The binder covers a largely hydrophobic surface on its target, a Planctomycetota protein of the endonuclease/exonuclease/phosphatase family. Two β-strands form most of this surface, and polar and charged residues line its rim.

Target sequence, possibly one domain of the protein: MKEQQATNCFILLGDFNMNPYDRGMNLAAGLNAMMTRACASAGVRRHLDRDYDFYYNPMWSLFGDNTDGPAGTVYDVSNQGPYGWSMYDQVLINHSLVNRFRDVKILTQAGVNSLMDAKGRPDKRNASDHFPILVTMCEKDDE

Starting sequence of the 64-residue minibinder: MSERIRFVAVGSDDDDEPVLVEIRTPSGIPVILQVSESTAERVLARIRRLAEALGIPFEVVRRR

Here is the predicted structure of the unmutated complex.
Amino acid sequence: MKEQQATNCFILLGDFNMNPYDRGMNLAAGLNAMMTRACASAGVRRHLDRDYDFYYNPMWSLFGDNTDGPAGTVYDVSNQGPYGWSMYDQVLINHSLVNRFRDVKILTQAGVNSLMDAKGRPDKRNASDHFPILVTMCEKDDE
Amino acid sequence: MSERIRFVAVGSDDDDEPVLVEIRTPSGIPVILQVSESTAERVLARIRRLAEALGIPFEVVRRR
Repeated sequence: MKEQQATNCFILLGDFNMNPYDRGMNLAAGLNAMMTRACASAGVRRHLDRDYDFYYNPMWSLFGDNTDGPAGTVYDVSNQGPYGWSMYDQVLINHSLVNRFRDVKILTQAGVNSLMDAKGRPDKRNASDHFPILVTMCEKDDE
Repeated sequence: MSERIRFVAVGSDDDDEPVLVEIRTPSGIPVILQVSESTAERVLARIRRLAEALGIPFEVVRRR
């Protein structure tokens, strides 16, 4: 879809095949996604005579093993990319919607079915090689 | 009190050109999914199954 920049009041969700720290996610000409609400709430930054909307990327708070849950959404020890956990599945929240954001989780079960293998990694054999993410928003701005 | 709206997504290991798919929401918040062109049908079906398991509405509104 060719982007029309009349209004960017949306969230972007899915597999970005990049980590939150990768340049394609956080450069102005990339997705301009920031790890804090405060930074994203600045709205827009100008770069090379163009304006770029900030997005809030809450996945940073879930990355790594110093919090409960999996350290990322995909685990890969091949020689073709980052070793171990990566956070390729992400949500980016346009600055205009940041106040409606409530939560994001990496899911390790769907209903009663586990999505994990015995080592706590995505169960490629019986589920998916990525963990899904669940995003919660408010219908209206918080007051 | 504002109602809470939930969305779910899962990816796949693919290198194809990304495509953007709009998801209808009860709130009117535009949700755009980024999926790989070559696996889009399979990935969307997987997301639909996850949404059903979690009791989350899921309806694709395709835009170009």

At the start, the binder's first strand pairs with the target backbone from Ile133 to Glu139, and its third strand pairs with target Ile11 and Leu13. The binder loop after the first strand reaches target Asp15, Asp89 and His130, while the binder helix rests against target Ser128 and Pro132.

All structures and changes in binding described here are computed, and none has been checked by experiment. Each trial mutates the template, meaning the best binder so far, and is compared with it.

## Trial 1: Pro30Glu

Pro30Glu makes the modelled interaction much weaker. Binder Pro30, just before the third strand, lies against target Cys9 and Phe10 and forms a backbone hydrogen bond with target Ile11. The mutant cannot be placed reliably on the target. A flexible, charged glutamate probably suits this nonpolar patch poorly, and the proline ring may also help shape the entry to the strand.

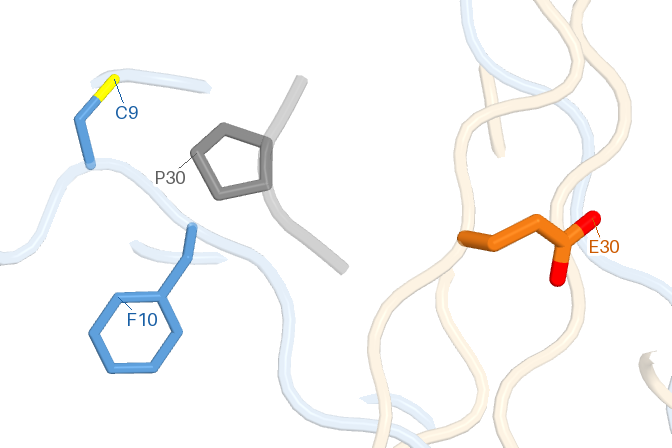
Pro30Glu overlaid on the template pose near target Cys9 and Phe10, with the old side chain gray, the new one orange and target residues blue. Dashes in these pictures mark polar contacts in a single prediction; only those that persist from model to model count as bonds in the text.

## Trial 2: Gly11Thr

With Gly11Thr, the design is far less likely to bind, by the model. The backbone of binder Gly11, in the loop after the first strand, hydrogen-bonds to target Asp89. No dependable pose emerges with threonine, whose branched side chain may crowd the site or forbid a backbone turn that glycine allows.

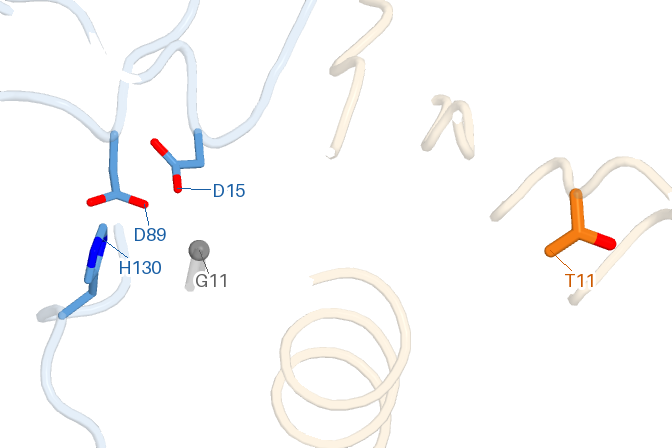
Gly11Thr overlaid on the template pose, with target Asp15, Asp89 and His130.

## Trial 3: Ala9Ile

Ala9Ile weakens the modelled interaction sharply. In the same loop, binder Ala9 sets its methyl group against target Leu13 while its backbone pairs with target Ile133. The mutant's placement is uncertain. A small side chain may be what lets the backbones approach, in which case extra hydrophobic bulk would get in the way.

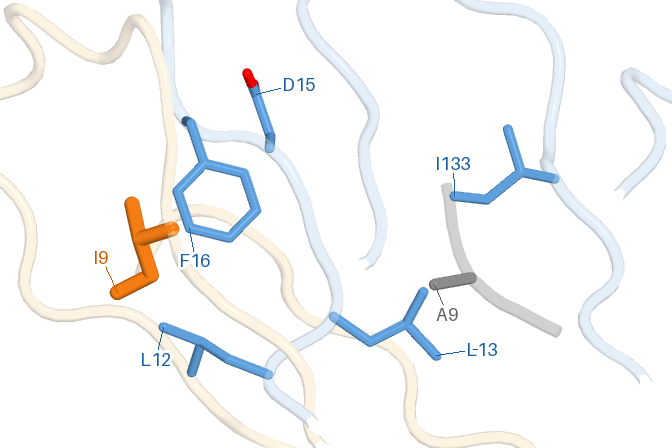
Ala9Ile overlaid on the template pose, near target Leu13, Asp15 and Ile133.

## Trial 4: Phe7Tyr + Gly11His

Phe7Tyr + Gly11His leaves the design much less likely to bind, by the model, and without a trustworthy pose. Binder Phe7, on the first strand, sits against target Ile11 and Met137, nonpolar neighbors for a new hydroxyl. Histidine meanwhile replaces the glycine that bonds to target Asp89. Either mutation could be responsible.

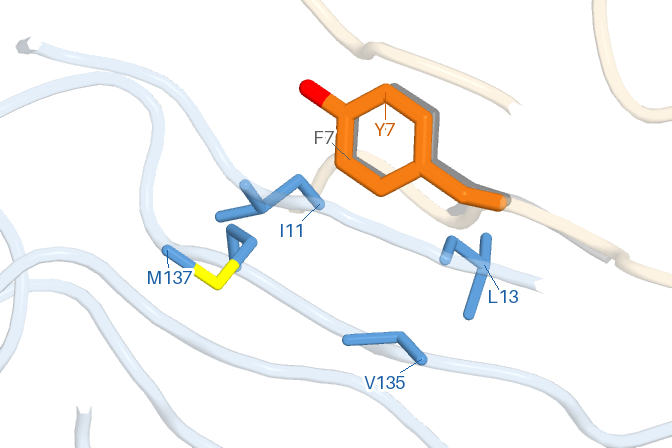
Phe7Tyr with target Ile11, Leu13, Val135 and Met137.

## Trial 5: Ala53Ser

Ala53Ser makes the modelled interaction stronger. Binder Ala53, on the helix, has no steady contact with the target, whereas serine just grazes target Ala110. Elsewhere, binder Phe7 trades target Ile11 for Val135, and binder Ile29 picks up target Ile11. The serine's own contact seems too light to explain the gain, so a small resettling of the interface may contribute. Ser53 joins the template.

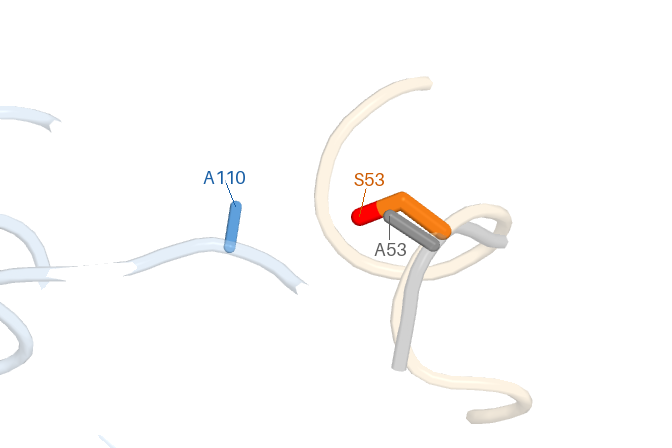
Ala53Ser beside target Ala110.

## Trial 6: Arg46Gly + Ile56Val

Under Arg46Gly + Ile56Val, the modelled interaction gets far weaker. Binder Arg46 reaches from the helix to touch and hydrogen-bond with target Ser128, while binder Ile56, in a loop, only brushes target Leu134. The mutant has no clear pose. Glycine removes the arginine side chain and could destabilize the helix, though its effect cannot be separated from the valine's.

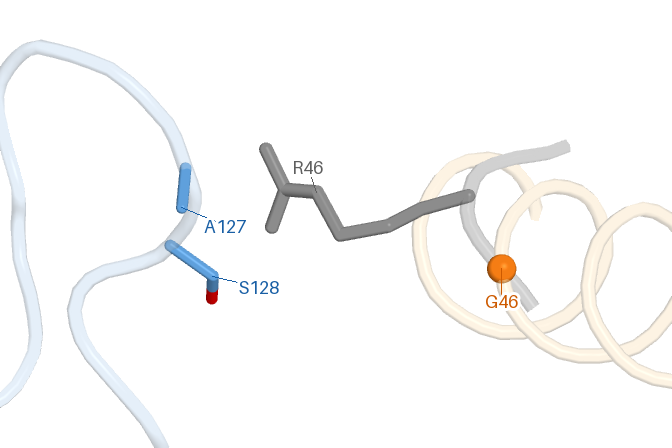
Arg46Gly overlaid on the template pose, with target Ala127 and Ser128.

## Trial 7: Gly11Lys + Ile29Val

Gly11Lys + Ile29Val makes binding much less likely, by the model. In the template, binder Gly11 bonds to target Asp89, and binder Ile29 leans from its loop onto target Ile11 and Arg100. Lysine might seem a good partner for the aspartate, but no convincing complex results. This fits a need for glycine in this loop arrangement, although the shorter valine may also lose packing.

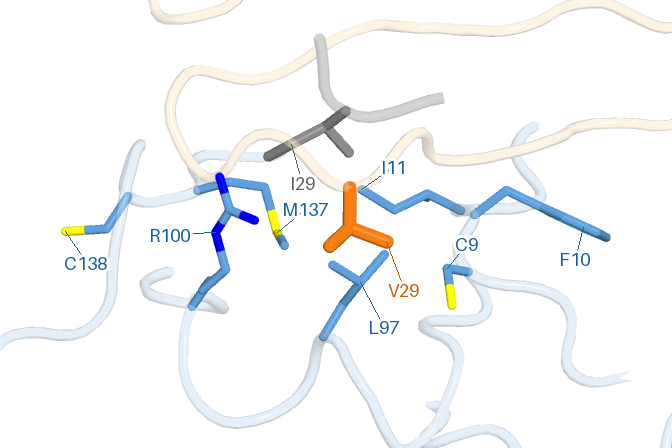
Ile29Val overlaid on the template pose, near target Ile11, Arg100 and Met137.

## Trial 8: Asp13Ser + Gln34Glu

With Asp13Ser + Gln34Glu, the modelled interaction is much weaker, and the pose is unresolved. Binder Asp13, a loop residue, hydrogen-bonds to target His130 but lies near the like charge of target Asp129. Binder Gln34, on the third strand, pairs with the backbone of target Leu13 and Asp15 and rests on target Phe16. Serine could relieve a repulsion at the cost of the histidine bond, while glutamate may create a new repulsion near target Asp15.

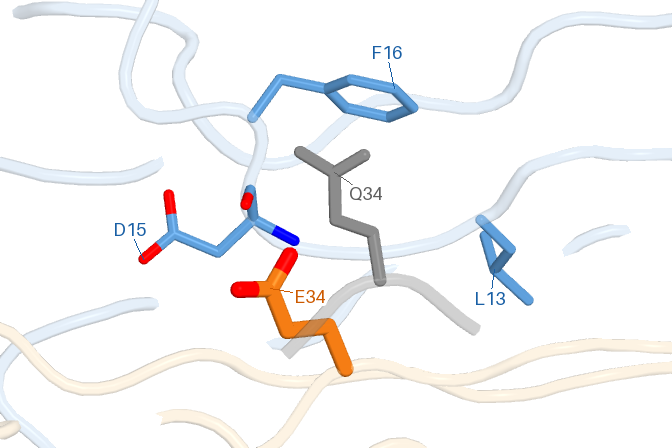
Gln34Glu with target Leu13, Asp15 and Phe16.

## Trial 9: Ala9His + Leu54Phe

The Ala9His + Leu54Phe design is far less likely to bind, by the model. Binder His9 keeps the alanine's contacts, adds packing against target Gly14 and hydrogen-bonds to the backbone of target Asp15. On the helix, binder Phe54 settles against target Leu107, which leucine only skimmed.

However, packing is lost between binder Phe7 and target Val135, binder Ile29 and target Ile11, and binder Arg46 and target Ser128. The larger side chains may win local contacts at the expense of the wider fit.

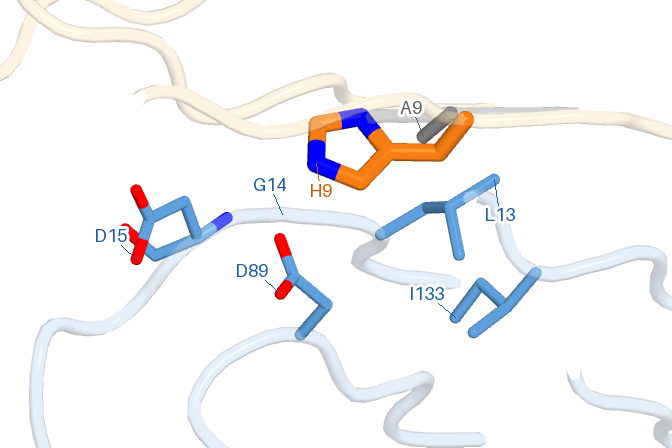
Ala9His with target Leu13, Gly14, Asp15, Asp89 and Ile133.

## Trial 10: Phe7Tyr + Val31Ile

Phe7Tyr + Val31Ile greatly weakens the modelled interaction. Binder Tyr7 still touches target Met137 and keeps its backbone bond to target Val135, but no longer packs against that valine. On the third strand, binder Ile31 meets target Ile11 more fully than valine did. These modest changes hardly explain so large a loss. A hydroxyl in nonpolar surroundings is one possible cost.

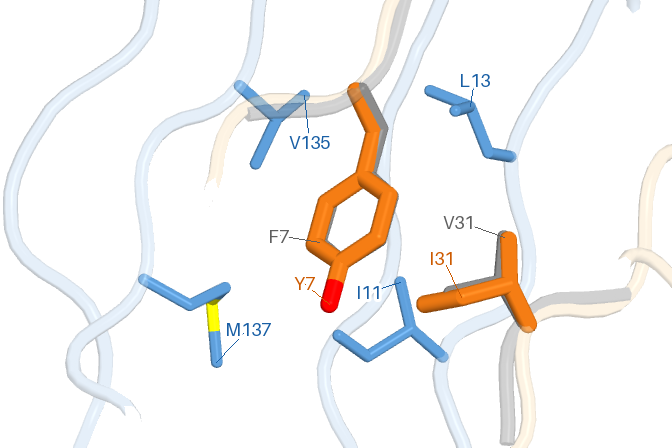
Phe7Tyr + Val31Ile with target Ile11, Leu13, Val135 and Met137.

## Trial 11: Pro30Glu

Pro30Glu, now on the template carrying Ser53, makes the design much less likely to bind, by the model. Binder Pro30 still lies against target Cys9 and Phe10 and bonds to target Ile11, and glutamate again yields no reliable pose. The agreement across both backgrounds suggests that a rigid, nonpolar ring suits this spot.

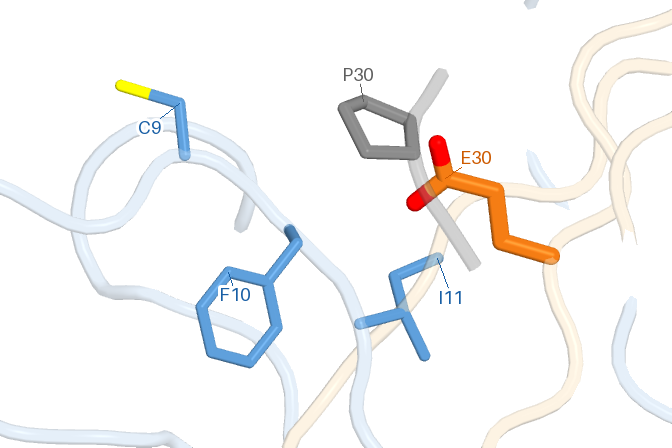
Pro30Glu overlaid on the template pose, with target Cys9, Phe10 and Ile11.

## Trial 12: Gly11Ser

After Gly11Ser, the modelled interaction is far weaker. Even this small replacement for the glycine that bonds to target Asp89 leaves the binder's position in doubt. Serine and threonine each fail alone, and histidine and lysine fail in combinations, which suggests that this loop arrangement needs glycine's backbone freedom or its lack of a side chain.

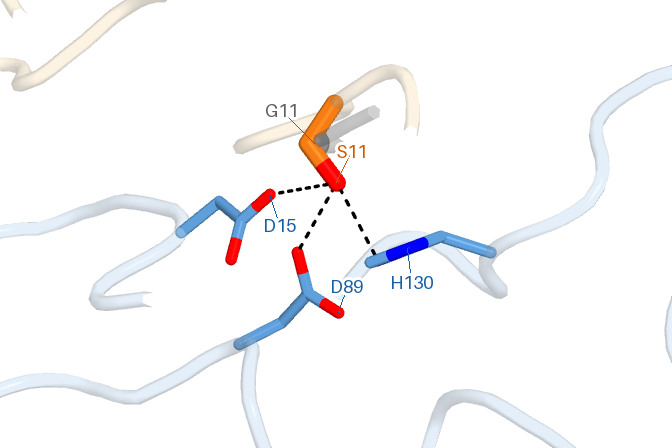
Gly11Ser with target Asp15, Asp89 and His130.

## Trial 13: Val8Trp + Val31Ala

Val8Trp + Val31Ala renders binding far less likely, by the model. Both binder valines make only glancing contacts, Val8 around target Leu13, Leu107, Ile133 and Leu134, and Val31 with target Ile11 and Leu13. The mutant finds no credible pose. Tryptophan may be too large for the space, and alanine may give the third strand less support, so light contact need not mean that a position is free to change.

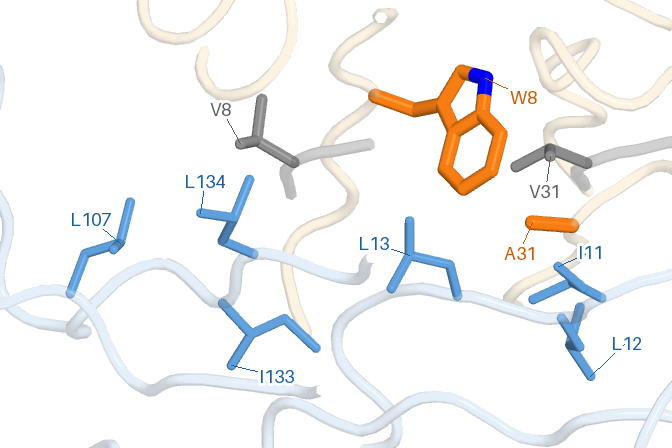
Val8Trp + Val31Ala overlaid on the template pose, near target Ile11, Leu13, Leu107 and Leu134.

## Trial 14: Arg6Pro + Ala40Lys

With Arg6Pro + Ala40Lys, the modelled interaction gets much stronger. Binder Arg6, on the first strand, lies against target Leu134, whereas proline only brushes target Leu13, Ile133 and Leu134. Binder position 40, on the helix, has no steady target contact before or after.

The larger change is in the pose, as the first strand slides along the target by two residues. Binder Met1 takes over backbone pairing with target Glu139, and binder Glu3, Ile5 and Phe7 now pair with target Met137, Val135 and Ile133, respectively. Like charges also separate: binder Glu3 from target Glu139, and binder Arg4 from target Arg102.

Proline lacks a backbone NH and restricts strand geometry, so it may favor the new register, but neither mutation is tested alone. Both enter the template alongside Ser53.

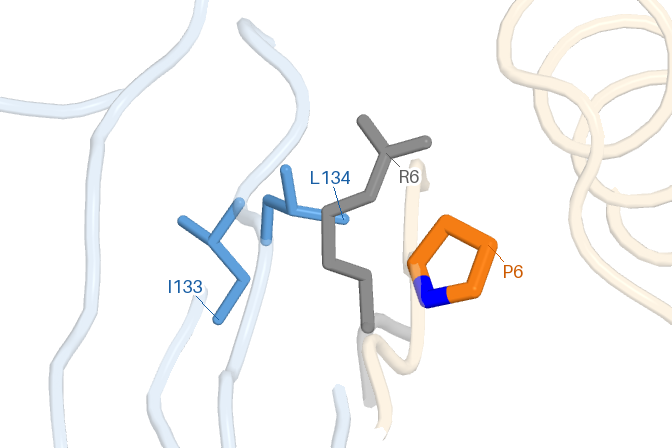
Arg6Pro, with the old binder overlaid on the new pose, beside target Ile133 and Leu134.

## Trial 15: Ser53Ala

Ser53Ala, which restores the starting residue, makes the design much less likely to bind, by the model. The light touch on target Ala110 disappears, and binder Phe7 loses its packing against target Asp15. Serine is thus favored in both registers, perhaps through the way the helix seats the rest of the binder. The template keeps Ser53.

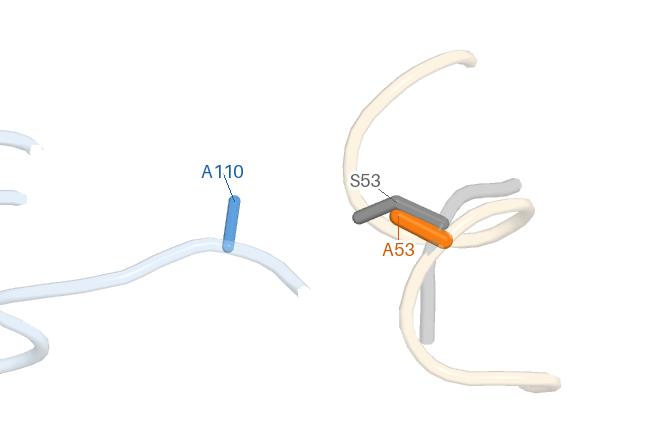
Ser53Ala beside target Ala110.

## Trial 16: Leu33Phe

Leu33Phe gives a far weaker modelled interaction. Binder Leu33 rests on target Leu13, between third-strand neighbors that hydrogen-bond to the target backbone. With phenylalanine, the complex is poorly defined. The ring is also hydrophobic, but it is larger and stiffer and may not fit while the strands stay paired.

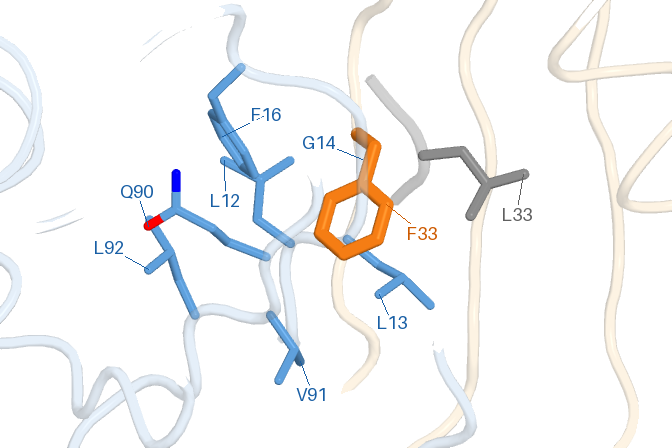
Leu33Phe overlaid on the template pose, near target Leu13, Gly14, Phe16 and Val91.

## Trial 17: Val10Phe

Val10Phe leaves the modelled interaction essentially unchanged. At this binder loop position, either side chain only skims target Asp15, Ser128, Asp129 and His130. Binder Ala9 loses its packing against target His130, and binder Gln34 its backbone bond to target Asp15, at no clear net cost. There seems to be room for the ring but little for it to grip, and Val10 stays.

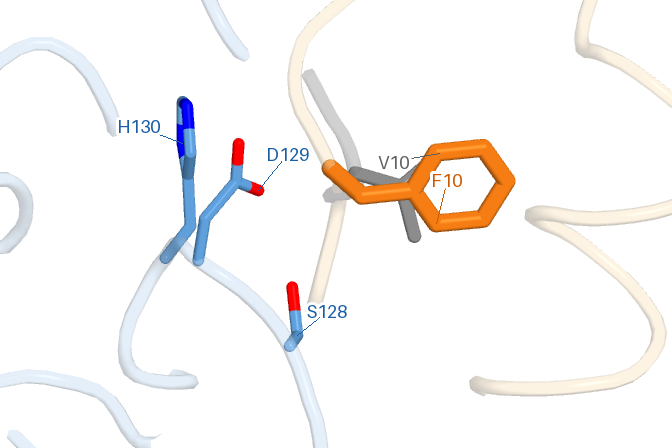
Val10Phe with target Ser128, Asp129 and His130.

## Trial 18: Asp14Glu

With Asp14Glu, binding becomes far less likely, by the model. Binder Asp14, in the same loop, lightly touches target Asn17, whereas glutamate has no steady partner. The pose shifts, binder Ala9 comes off target Asp15, and binder Arg46 loses its hydrogen bond to the backbone of target Ala127. Since the charge is the same, the extra length may disturb the loop's shape.

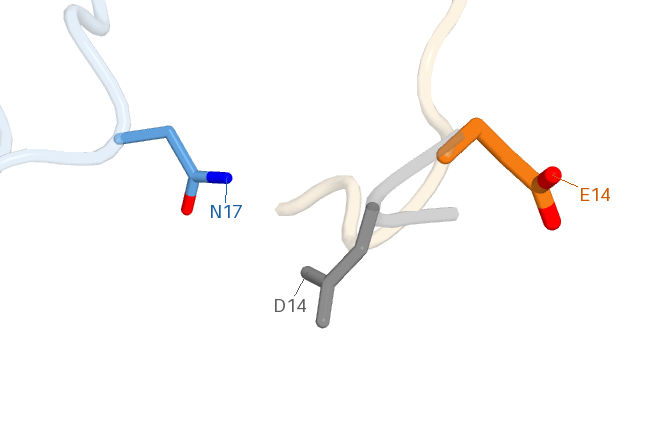
Asp14Glu beside target Asn17.

## Trial 19: Ile29Val + Leu33Tyr

Ile29Val + Leu33Tyr weakens the modelled interaction severely and leaves no settled pose. Valine trims the binder side chain that lies against target Arg100 and Met137, while tyrosine puts a ring where leucine meets target Leu13. The Leu33Phe result makes that ring a plausible cause, though the valine may contribute.

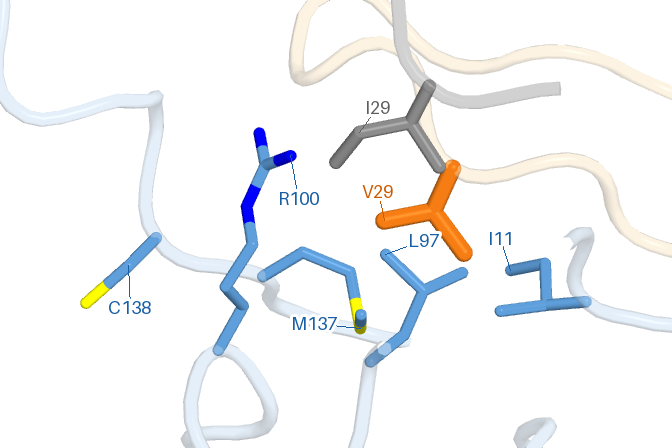
Ile29Val overlaid on the template pose, near target Ile11, Arg100 and Met137.

## What the predictions favor

The best design overall comes from trial 14 and carries Arg6Pro + Ala40Lys + Ala53Ser. Its modelled interaction is much stronger than the starting design's, and its interface is predicted with confidence.

Final sequence: MSERIPFVAVGSDDDDEPVLVEIRTPSGIPVILQVSESTKERVLARIRRLAESLGIPFEVVRRR

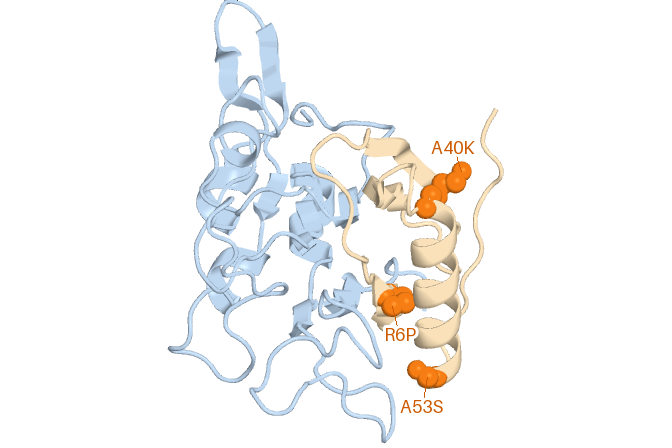
The whole final complex, with the target pale blue, the binder pale orange and the side chains that differ from the start as orange spheres.

The predictions favor a binder that pairs its backbone with both target strands. Binder Met1, Glu3, Ile5 and Phe7 follow the target from Glu139 to Ile133, in a register that keeps like charges apart and appears with Pro6 and Lys40 together. Binder Pro30, Ile32 and Gln34 follow the target from Ile11 to Asp15.

Closely fitting nonpolar side chains accompany this pairing: binder Phe7 on target Leu13 and Ile133, binder Ile29 on target Met137, binder Pro30 and Ile32 on target Phe10, and binder Leu33 on target Leu13. From the helix, binder Leu50 and Leu54 cover target Leu107, Pro132 and Leu134, and binder Arg46 bonds to the backbone of target Ala127.

Single mutations give the clearest support for keeping the binder's small Ala9 and Gly11, short Asp14, rigid Pro30, aliphatic Leu33 and small, polar Ser53, although positions 9, 11 and 30 are tested only before the register shift. Binder position 10 tolerates a ring without benefit. The predictions argue against added bulk at binder positions 9 and 11, a longer acid at 14, glutamate at 30 and an aromatic ring at 33. Against this target, they appear to reward strand alignment and overall fit more than larger side chains.